# Binder substitutions against a Collinsella integration host factor

An arginine projects from a long helix of the target, integration host factor from Collinsella, beside a small hydrophobic patch formed by alanine and isoleucine. The starting design, an 82-residue helical minibinder, lay across both features.

Target sequence: MDEFDELSDAEIDALTEMDEMGKGIPNPIPLLTKEERSAASQKAIETRRTRMRLKREMKEGNLSVAAAIELPVMRRMKVFEFIRAIPGIGPNRAREFMLANSIADNRRVGGLSKHRRAQVIALGGER

Starting binder sequence: NKLRDELEDFLEDLIEFSPEPLKKIYKGILNDIKKLPSDLSDEELMKKAFEIIKERFKGDKEGEKDLVRLFRQIYKEVKAEQ

Structure prediction before any mutation:
């Protein structure tokens, strides 16, 4: 059994609480307020969940590639991940497309040229 | 759906939305994760990621706990989709 499938809140607390039990060690001054840290993490959480939902809508045929590729939230999604959300495009077909069009593995949707964006949109229309 | 990609993408978002000096901490974590061997199991990756987080947040237990919890949540989500 993978021990990380079921890490409990208590186990996480145990991993992080031991330093505070050390008597005589001063508590450091936090780098940011709770509000500042929470705002950033909440935006990251919401962004991740929005991308997951949009990929599902694409896979279900409820969001077109042409519409999805223009959404600001998709700009930092890896192109491979975006293309795999197109109905009927599996990992092999997506990899072939990226190789054929010289798209680097680390390329993000927002970094695609106008020409490559059109190629990705056309890939969605073939279905 | 690869756990490593999901953790790195989440860190990229954290970097984008975080002011300094928190942005620098998240960048350090991302760079350290990118240096990990590419053939780690998901469980080995999580163990090493937690070690990296603990070291980079040394002296900020609230920051450490927050990110560990979020990484654990991402792990659960990725495993549930597989």
């Amino acid at each position: 059994m993978d021990e990380f499938d079921e890490l409990s809140d208590a186990e996480i607390d145990a991993l992080t609480e031991m330093d505070e039990m050390g008597k005589g060690i001063p508590n450091p001054i936090p780098l940011l307020t709770k509000e500042e840290r929470s705002a950033a993490s909440q935006k990251a959480i919401e962004t991740r969940r929005t991308r997951m939902r949009l990929k599902r809508e694409m896979k279900e045929g409820n969001l077109s590639v042409a519409a999805a590729i223009e959404l600001p939230v998709m700009r930092r999604m890896k192109v491979f991940e975006f293309i795999r959300a197109i109905p009927g495009i599996g990992p092999n077909r997506a990899r072939e497309f990226m190789l054929a069009n010289s798209i680097a593995d680390n390329r993000r949707v927002g970094g695609l040229s106008k020409h490559r964006r059109a190629q990705v949109i056309a890939l969605g229309g073939e279905r | 759906n690869k756990l490593r990609d999901e953790l790195e993408d989440f860190l990229e978002d954290l970097i984008e939305f975080s002011p300094e000096p928190l942005k620098k901490i998240y960048k350090g974590i991302l760079n350290d994760i990118k240096k990990l061997p590419s053939d780690l199991s998901d469980e080995e990756l999580m163990k090493k990621a937690f070690e990296i987080i603990k070291e980079r947040f040394k002296g900020d237990k609230e920051g450490e706990k927050d990110l560990v919890r979020l990484f654990r949540q991402i792990y659960k989500e990725v495993k549930a989709e597989q």

All structures were computed, and every effect on binding is a prediction that no experiment has tested. Each variant was built on and compared with the incumbent, the best design up to that point. Substituted residues always belong to the binder.

## The central helix and neighboring arginines

The first variant changed Ile74, which rested against target Arg48, to Val. The predicted effect was neutral, and the starting design remained the incumbent. Valine kept the contact, suggesting that the extra carbon was dispensable.

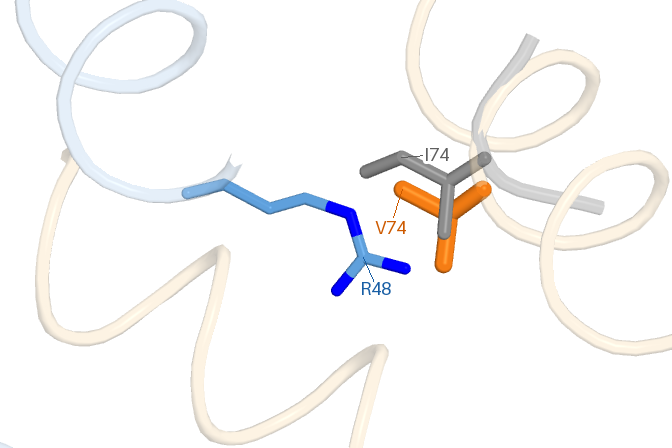
Ile74 to Val beside target Arg48, with the old side chain gray, the new one orange and target residues blue. These views use one predicted model apiece and draw its polar contacts as dashes; the discussion ignores those that don't recur across predictions.

The next variant combined Asp9 to Ala, Phe10 to Met, Phe17 to Lys and Glu81 to Asp. Asp9 had paired with target Arg108, the phenylalanines had covered target Ala40, Lys43, Ala44 and Ile45, and Glu81 had grazed target Met52. The predicted effect was strongly negative. Ala9 and Asp81 made no stable contact, Met10 additionally reached target Arg48, and Lys17 lost target Ala40. Removing both aromatic rings and placing a positive charge beside target Lys43 were plausible causes, though neither was isolated.

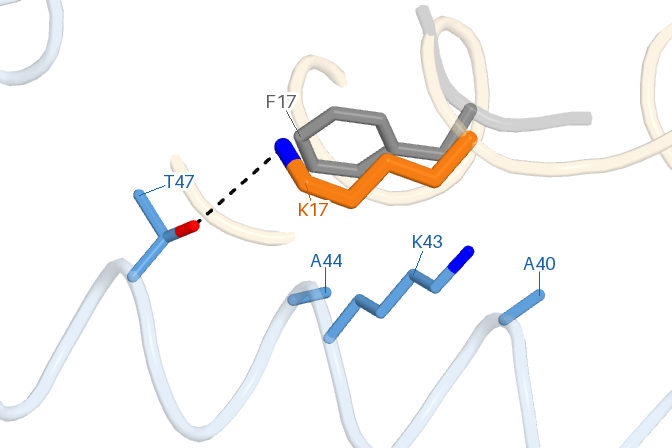
Phe17 to Lys with target Ala40, Lys43, Ala44 and Thr47.

Glu16, salt-bridged to target Arg76, was shortened to Asp. This had a negligible predicted effect. The bridge survived, so either acid apparently reached the arginine.

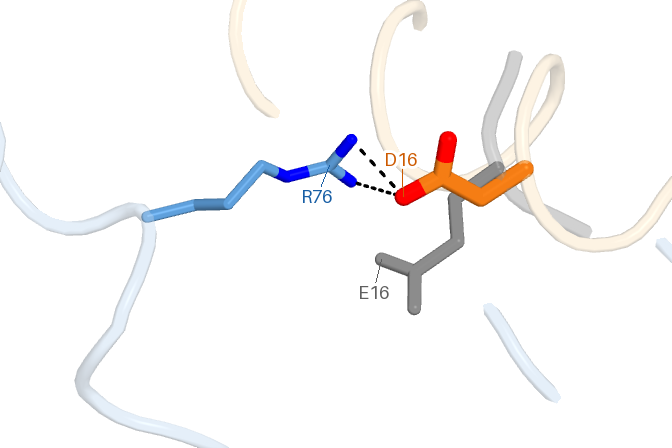
Glu16 to Asp beside target Arg76.

Leu70 to Arg replaced a hydrophobic contact with target Ile45. Predicted binding was essentially unchanged. Arginine still lay against Ile45, probably through its aliphatic stem, while binder Asp66 traded a salt bridge with target Arg37 for a hydrogen bond to target Ser41.

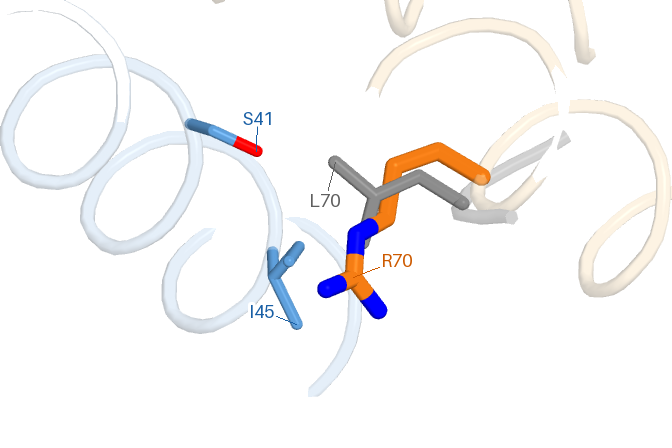
Leu70 to Arg with target Ser41 and Ile45.

## The flanks of the site

One variant joined Glu6 to Trp, Gly59 to Ile, Lys61 to Tyr and Gly63 to Tyr. Glu6 had bridged to target Arg48, Lys61 had met target Thr16 and Glu20, Gly63 had brushed target Arg37, and Gly59 had no stable partner. The predicted effect was negative. Trp6 met target Met52 instead, Tyr63 leaned on Arg37, and Ile59 and Tyr61 found no partners. Binder Asp60 also lost its bridge to Arg37. The new bulk may have compensated poorly for the lost charge pairs.

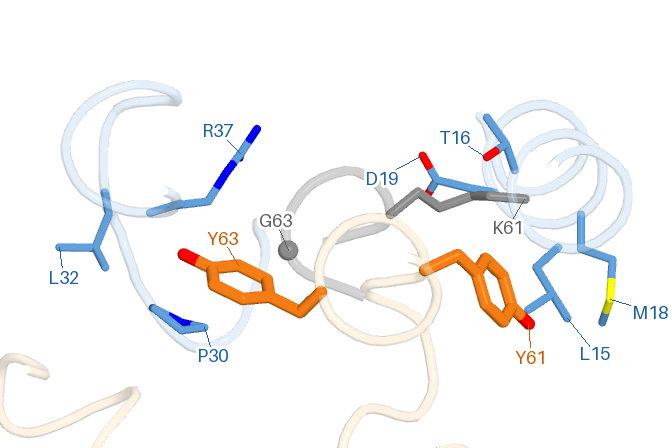
Lys61 to Tyr and Gly63 to Tyr near target Thr16, Asp19, Leu32 and Arg37.

Glu16 to Ala removed the acid paired with target Arg76. The predicted effect was neutral. Alanine only grazed the arginine, which gained a backbone hydrogen bond with binder Glu12. The salt bridge at position 16 therefore appeared expendable.

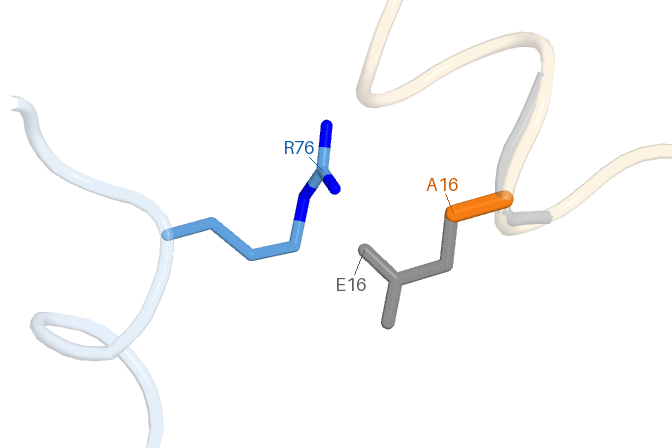
Glu16 to Ala beside target Arg76, with the old binder superposed on the new pose.

Leu14 to Arg, Phe50 to Leu, Lys61 to Tyr and Lys79 to Ser were tested together. Leu14 had contacted target Ser41 and Ala44, Phe50 target Phe4, and Lys61 target Thr16 and Glu20; Lys79 had no stable partner. The predicted effect was strongly negative. The binder could not be placed reliably, so its contacts offered no explanation. Forcing a long, charged side chain against Ala44 was one possible cause.

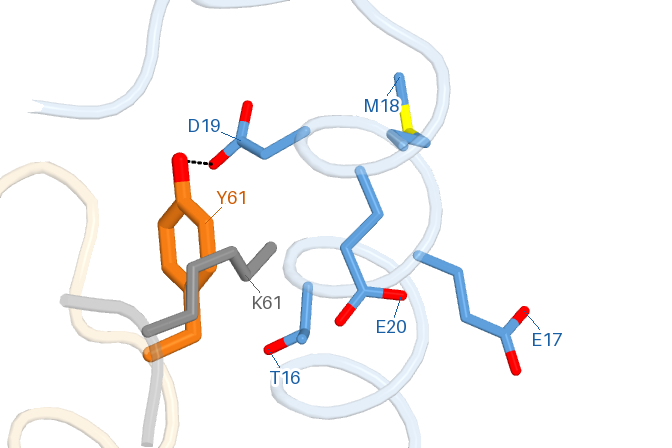
Lys61 to Tyr beside target Thr16 through Glu20.

Glu43, in marginal contact with target Phe4, was changed to Val. Little change in binding was predicted. Valine settled against target Glu6 and Leu7, a peripheral contact that apparently added little.

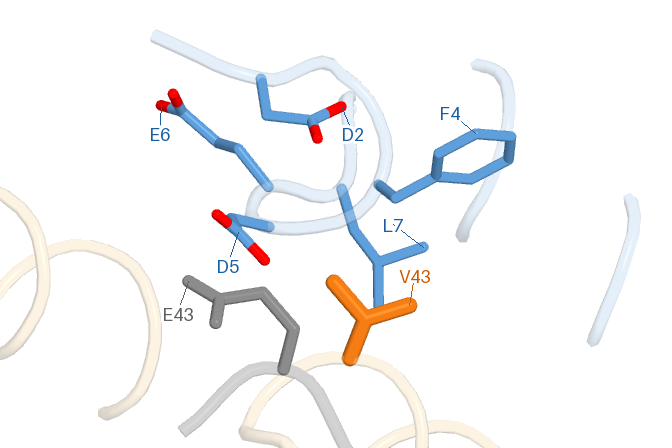
Glu43 to Val near target Phe4, Glu6 and Leu7.

Another variant carried Glu12 to Asp, Glu16 to Lys, Glu62 to Gln and Leu70 to Ala. The original residues had, respectively, bridged to target Arg108, bridged to target Arg76, grazed target Arg37 and contacted target Ile45. The net predicted effect was neutral. In a shifted pose, Asp12 kept its bridge, Lys16 lay against Arg76 despite their like charges, Gln62 brushed target Lys34, and Ala70 lost contact. A new bridge from binder Lys2 to target Glu81 may have offset the losses.

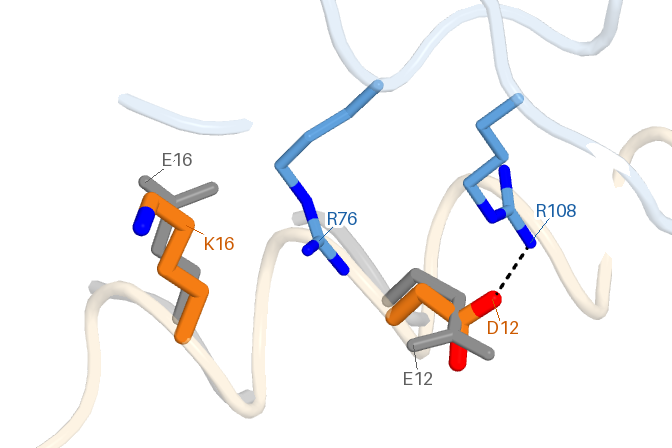
Glu12 to Asp and Glu16 to Lys with target Arg76 and Arg108.

Pro21 to Ile altered a residue nestled against target Leu31 and Leu32. The predicted effect was again negligible. Isoleucine retained only Leu31, suggesting some latitude at this hydrophobic edge.

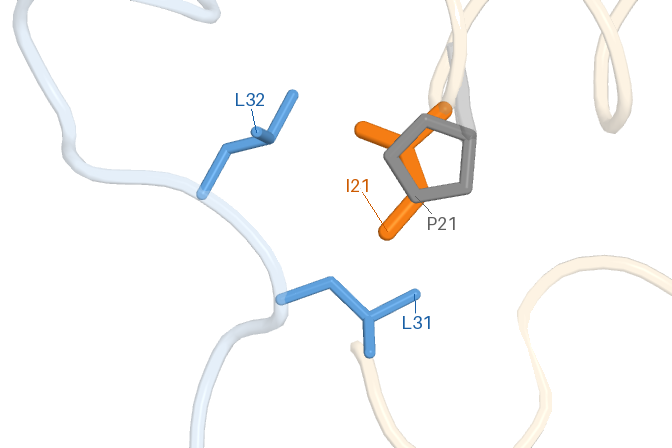
Pro21 to Ile with target Leu31 and Leu32.

Asn1, which had no lasting target contact, was replaced by Asp. The predicted effect was neutral, as suited a terminal residue that stayed clear of the target.

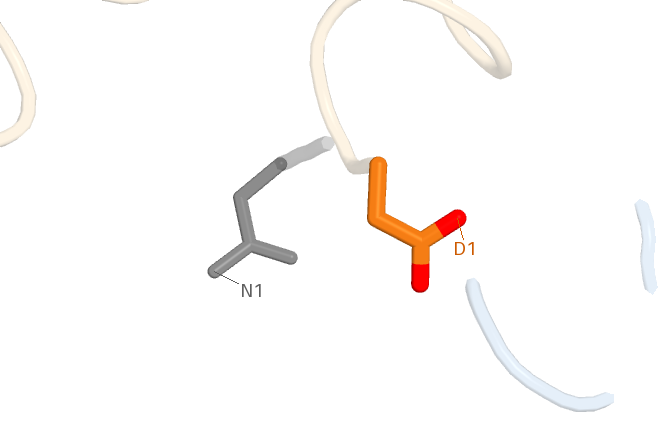
Asn1 to Asp, with the old binder superposed on the new pose and no target residue near enough to draw.

## Around target Arg48 and Ala44

Asp5 to Ser, Pro19 to Gly, Asp66 to Glu and Glu77 to Asp came together. The acids had bridged to target Lys78, Arg37 and Arg48, respectively, while Pro19 had no stable partner. Predicted binding stayed level. Ser5 and Gly19 made no stable contact, Glu66 hydrogen-bonded to target Ser41, and Asp77 kept Arg48 while adding target Met52. Binder Asp9 lost its bridge to target Arg108. The outlying charge pairs seemed replaceable.

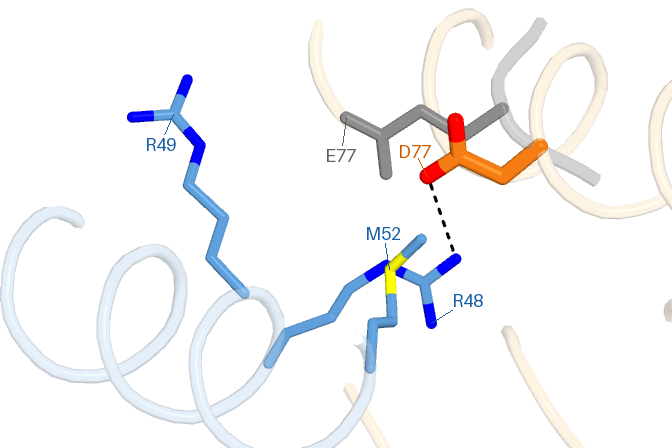
Glu77 to Asp with target Arg48, Arg49 and Met52.

Glu6, bridged to target Arg48 but close to the like charge of target Glu81, was shortened to Asp. The predicted effect was positive, and this variant became the incumbent. Aspartate kept both relationships and also nestled against Arg48, while binder Arg69 gained a bridge to target Asp9. The shorter acid probably fitted the arginine more snugly.

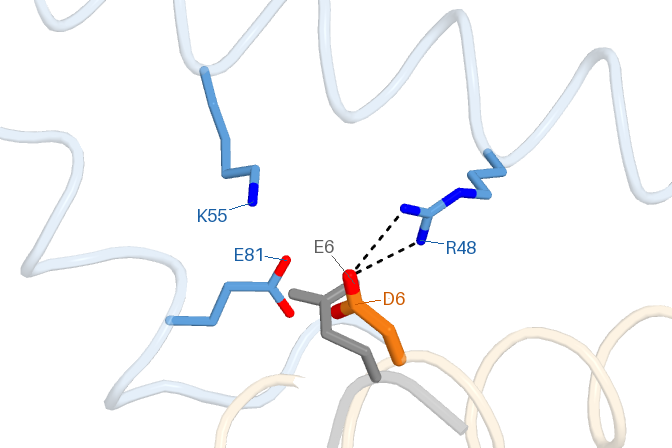
Glu6 to Asp with target Arg48, Lys55 and Glu81.

The following variant introduced Asp9 to Gln, Phe10 to Tyr, Lys58 to Phe and Arg69 to Asn. Binder Asp9 had paired with target Arg108, Phe10 had covered target Ala44 and Ile45, Arg69 had paired with target Asp9, and Lys58 had no stable partner. The predicted effect was neutral. The pose shifted, Gln9 met target Arg51, Phe58 and Asn69 lacked partners, and binder Met46 and Phe50 left target Phe4. Tyr10 preserved the hydrophobic contacts, suggesting that either aromatic ring could serve.

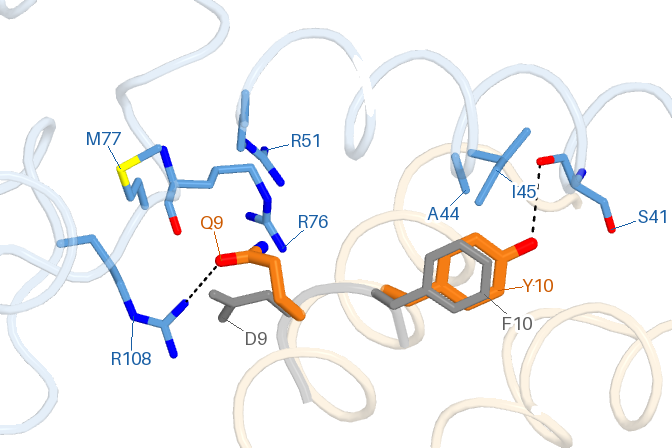
Asp9 to Gln and Phe10 to Tyr near target Ala44, Ile45, Arg51 and Arg108.

Asp6 to Glu was then combined with Phe10 to Leu, Met46 to Phe and Asp66 to Pro. These positions had engaged target Arg48, Ala44 with Ile45, Phe4, and Arg37, respectively. A large negative effect was predicted. In a shifted pose, Glu6 kept its bridge but lost the snug contact, Leu10 only skimmed Ala44, Phe46 moved to target Leu7 and Ile12, and Pro66 grazed target Ser41. The reversion, poorer coverage of the patch and a proline within a helix could each have contributed.

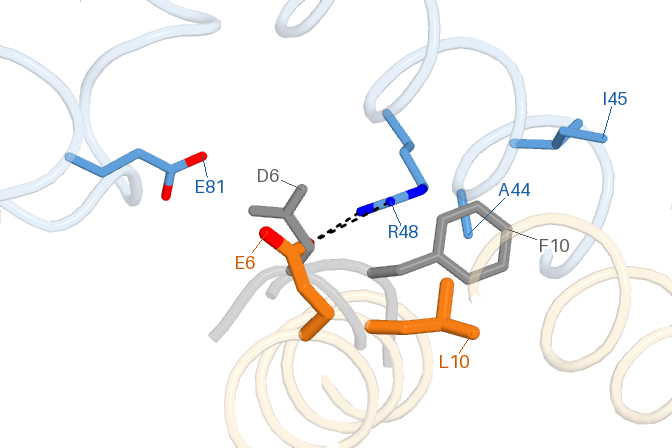
Asp6 to Glu and Phe10 to Leu with target Ala44, Ile45, Arg48 and Glu81.

## The polar rim of the hydrophobic patch

A further variant comprised Asp9 to Ala, Glu16 to His, Leu70 to Asn and Glu77 to Asp. The acids had bridged to target Arg108, Arg76 and Arg48, respectively, and Leu70 had contacted target Ile45. The predicted effect was positive, and all four substitutions passed into the new incumbent. The pose shifted: Ala9 made no stable contact, His16 rested against Arg76, and Asp77 held Arg48 while reaching target Met52. Asn70 retained Ile45 and hydrogen-bonded to target Ser41, as did binder Asp66. Better polar pairing, or removing an acid near target Glu81, may have helped, but no substitution could be credited alone.

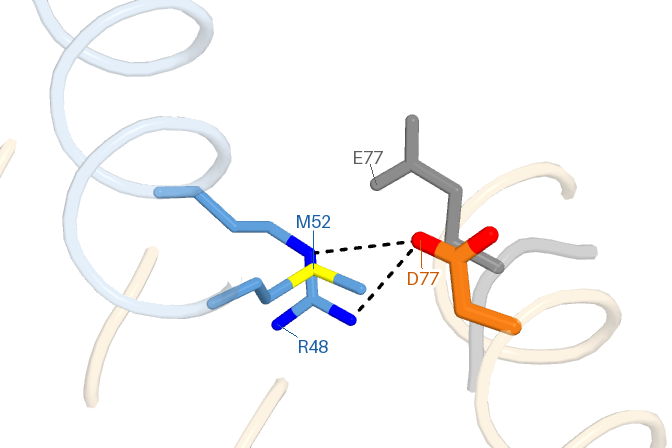
Glu77 to Asp with target Arg48 and Met52.

Asp13 to Glu accompanied Phe17 to Met, Ile74 to Leu and Lys76 to Asn. Asp13 had touched target Ala44 while bridging target Arg51 and Arg76. Phe17 had covered target Ala40, Lys43 and Ala44, Ile74 had met target Arg48, and binder Lys76 had no stable partner. The predicted effect was negative, so the incumbent stood. Glu13 kept its bridges but lost Ala44, Met17 lost Ala40, Leu74 retained Arg48, and Asn76 brushed target Asp5. Thinner coverage of the alanines was a likely cause.

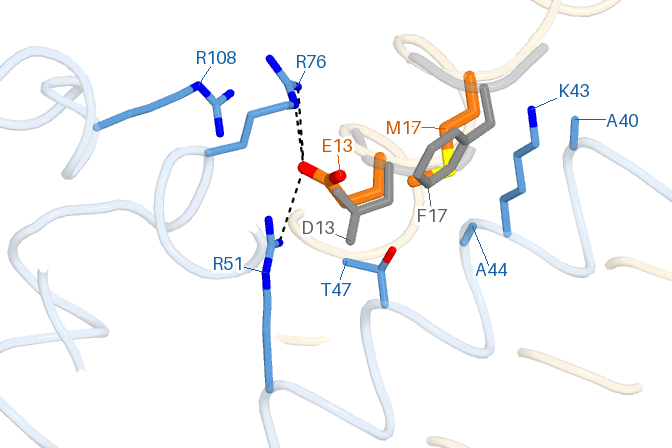
Asp13 to Glu and Phe17 to Met near target Ala40, Ala44, Arg51 and Arg76.

Glu12 to Gln, Phe17 to Tyr, Glu62 to Gln and Tyr75 to Arg were made together. Glu12 had bridged to target Arg108, Phe17 had covered the alanine patch, Glu62 had skirted target Lys34 and Arg37, and Tyr75 had no stable partner by this point. The predicted effect was neutral. In a shifted pose, Tyr17 kept the ring contacts and hydrogen-bonded to target Thr47 and Arg76. Gln12 only grazed Arg108, Gln62 and Arg75 lacked partners, and binder Asp66 lost target Ser41. Gains and losses may have canceled.

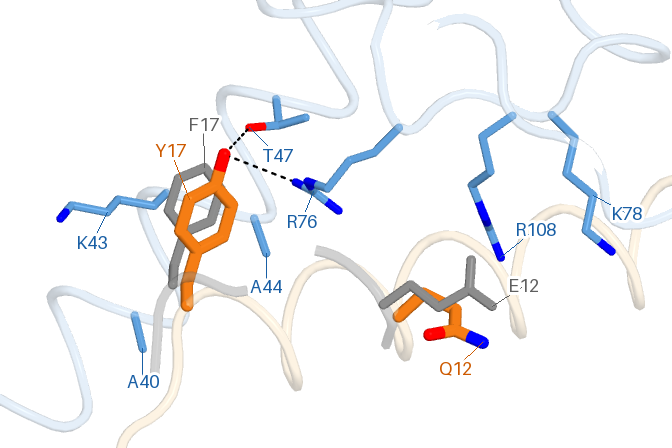
Phe17 to Tyr and Glu12 to Gln near target Ala40, Thr47, Arg76 and Arg108.

## Requirements of the site

The best design carried Glu6 to Asp, Asp9 to Ala, Glu16 to His, Leu70 to Asn and Glu77 to Asp. It had a confidently modeled interface and better predicted binding than the start.

Final binder sequence: NKLRDDLEAFLEDLIHFSPEPLKKIYKGILNDIKKLPSDLSDEELMKKAFEIIKERFKGDKEGEKDLVRNFRQIYKDVKAEQ

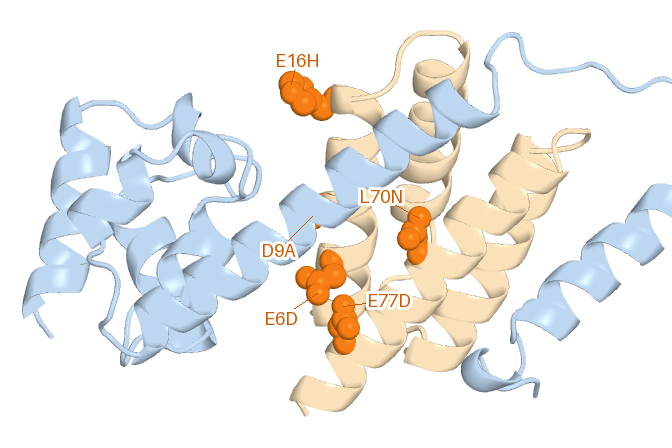
The final complex, with the target pale blue, the binder pale orange and side chains that differ from the start as orange spheres.

The predictions favored aromatic side chains at binder positions 10 and 17, with leucine at 14, covering the patch around target Ala44. They also favored short acids around that patch: Asp6 and Asp77 at target Arg48, and Asp13 at target Arg51 and Arg76. Only the benefit of Asp6 was shown in isolation. Asparagine at 70 suited target Ser41 and Ile45, and either isoleucine or valine served at 74. Positions 9, 12, 16 and 70 tolerated varied chemistry.

The predictions argued against nonaromatic residues at 10 or 17, arginine at 14, tryptophan at 6, tyrosine at 61 and proline at 66, although each appeared only alongside other substitutions. Overall, they favored preserving aromatic coverage and close-fitting acids at the center over adding bulk at the edges.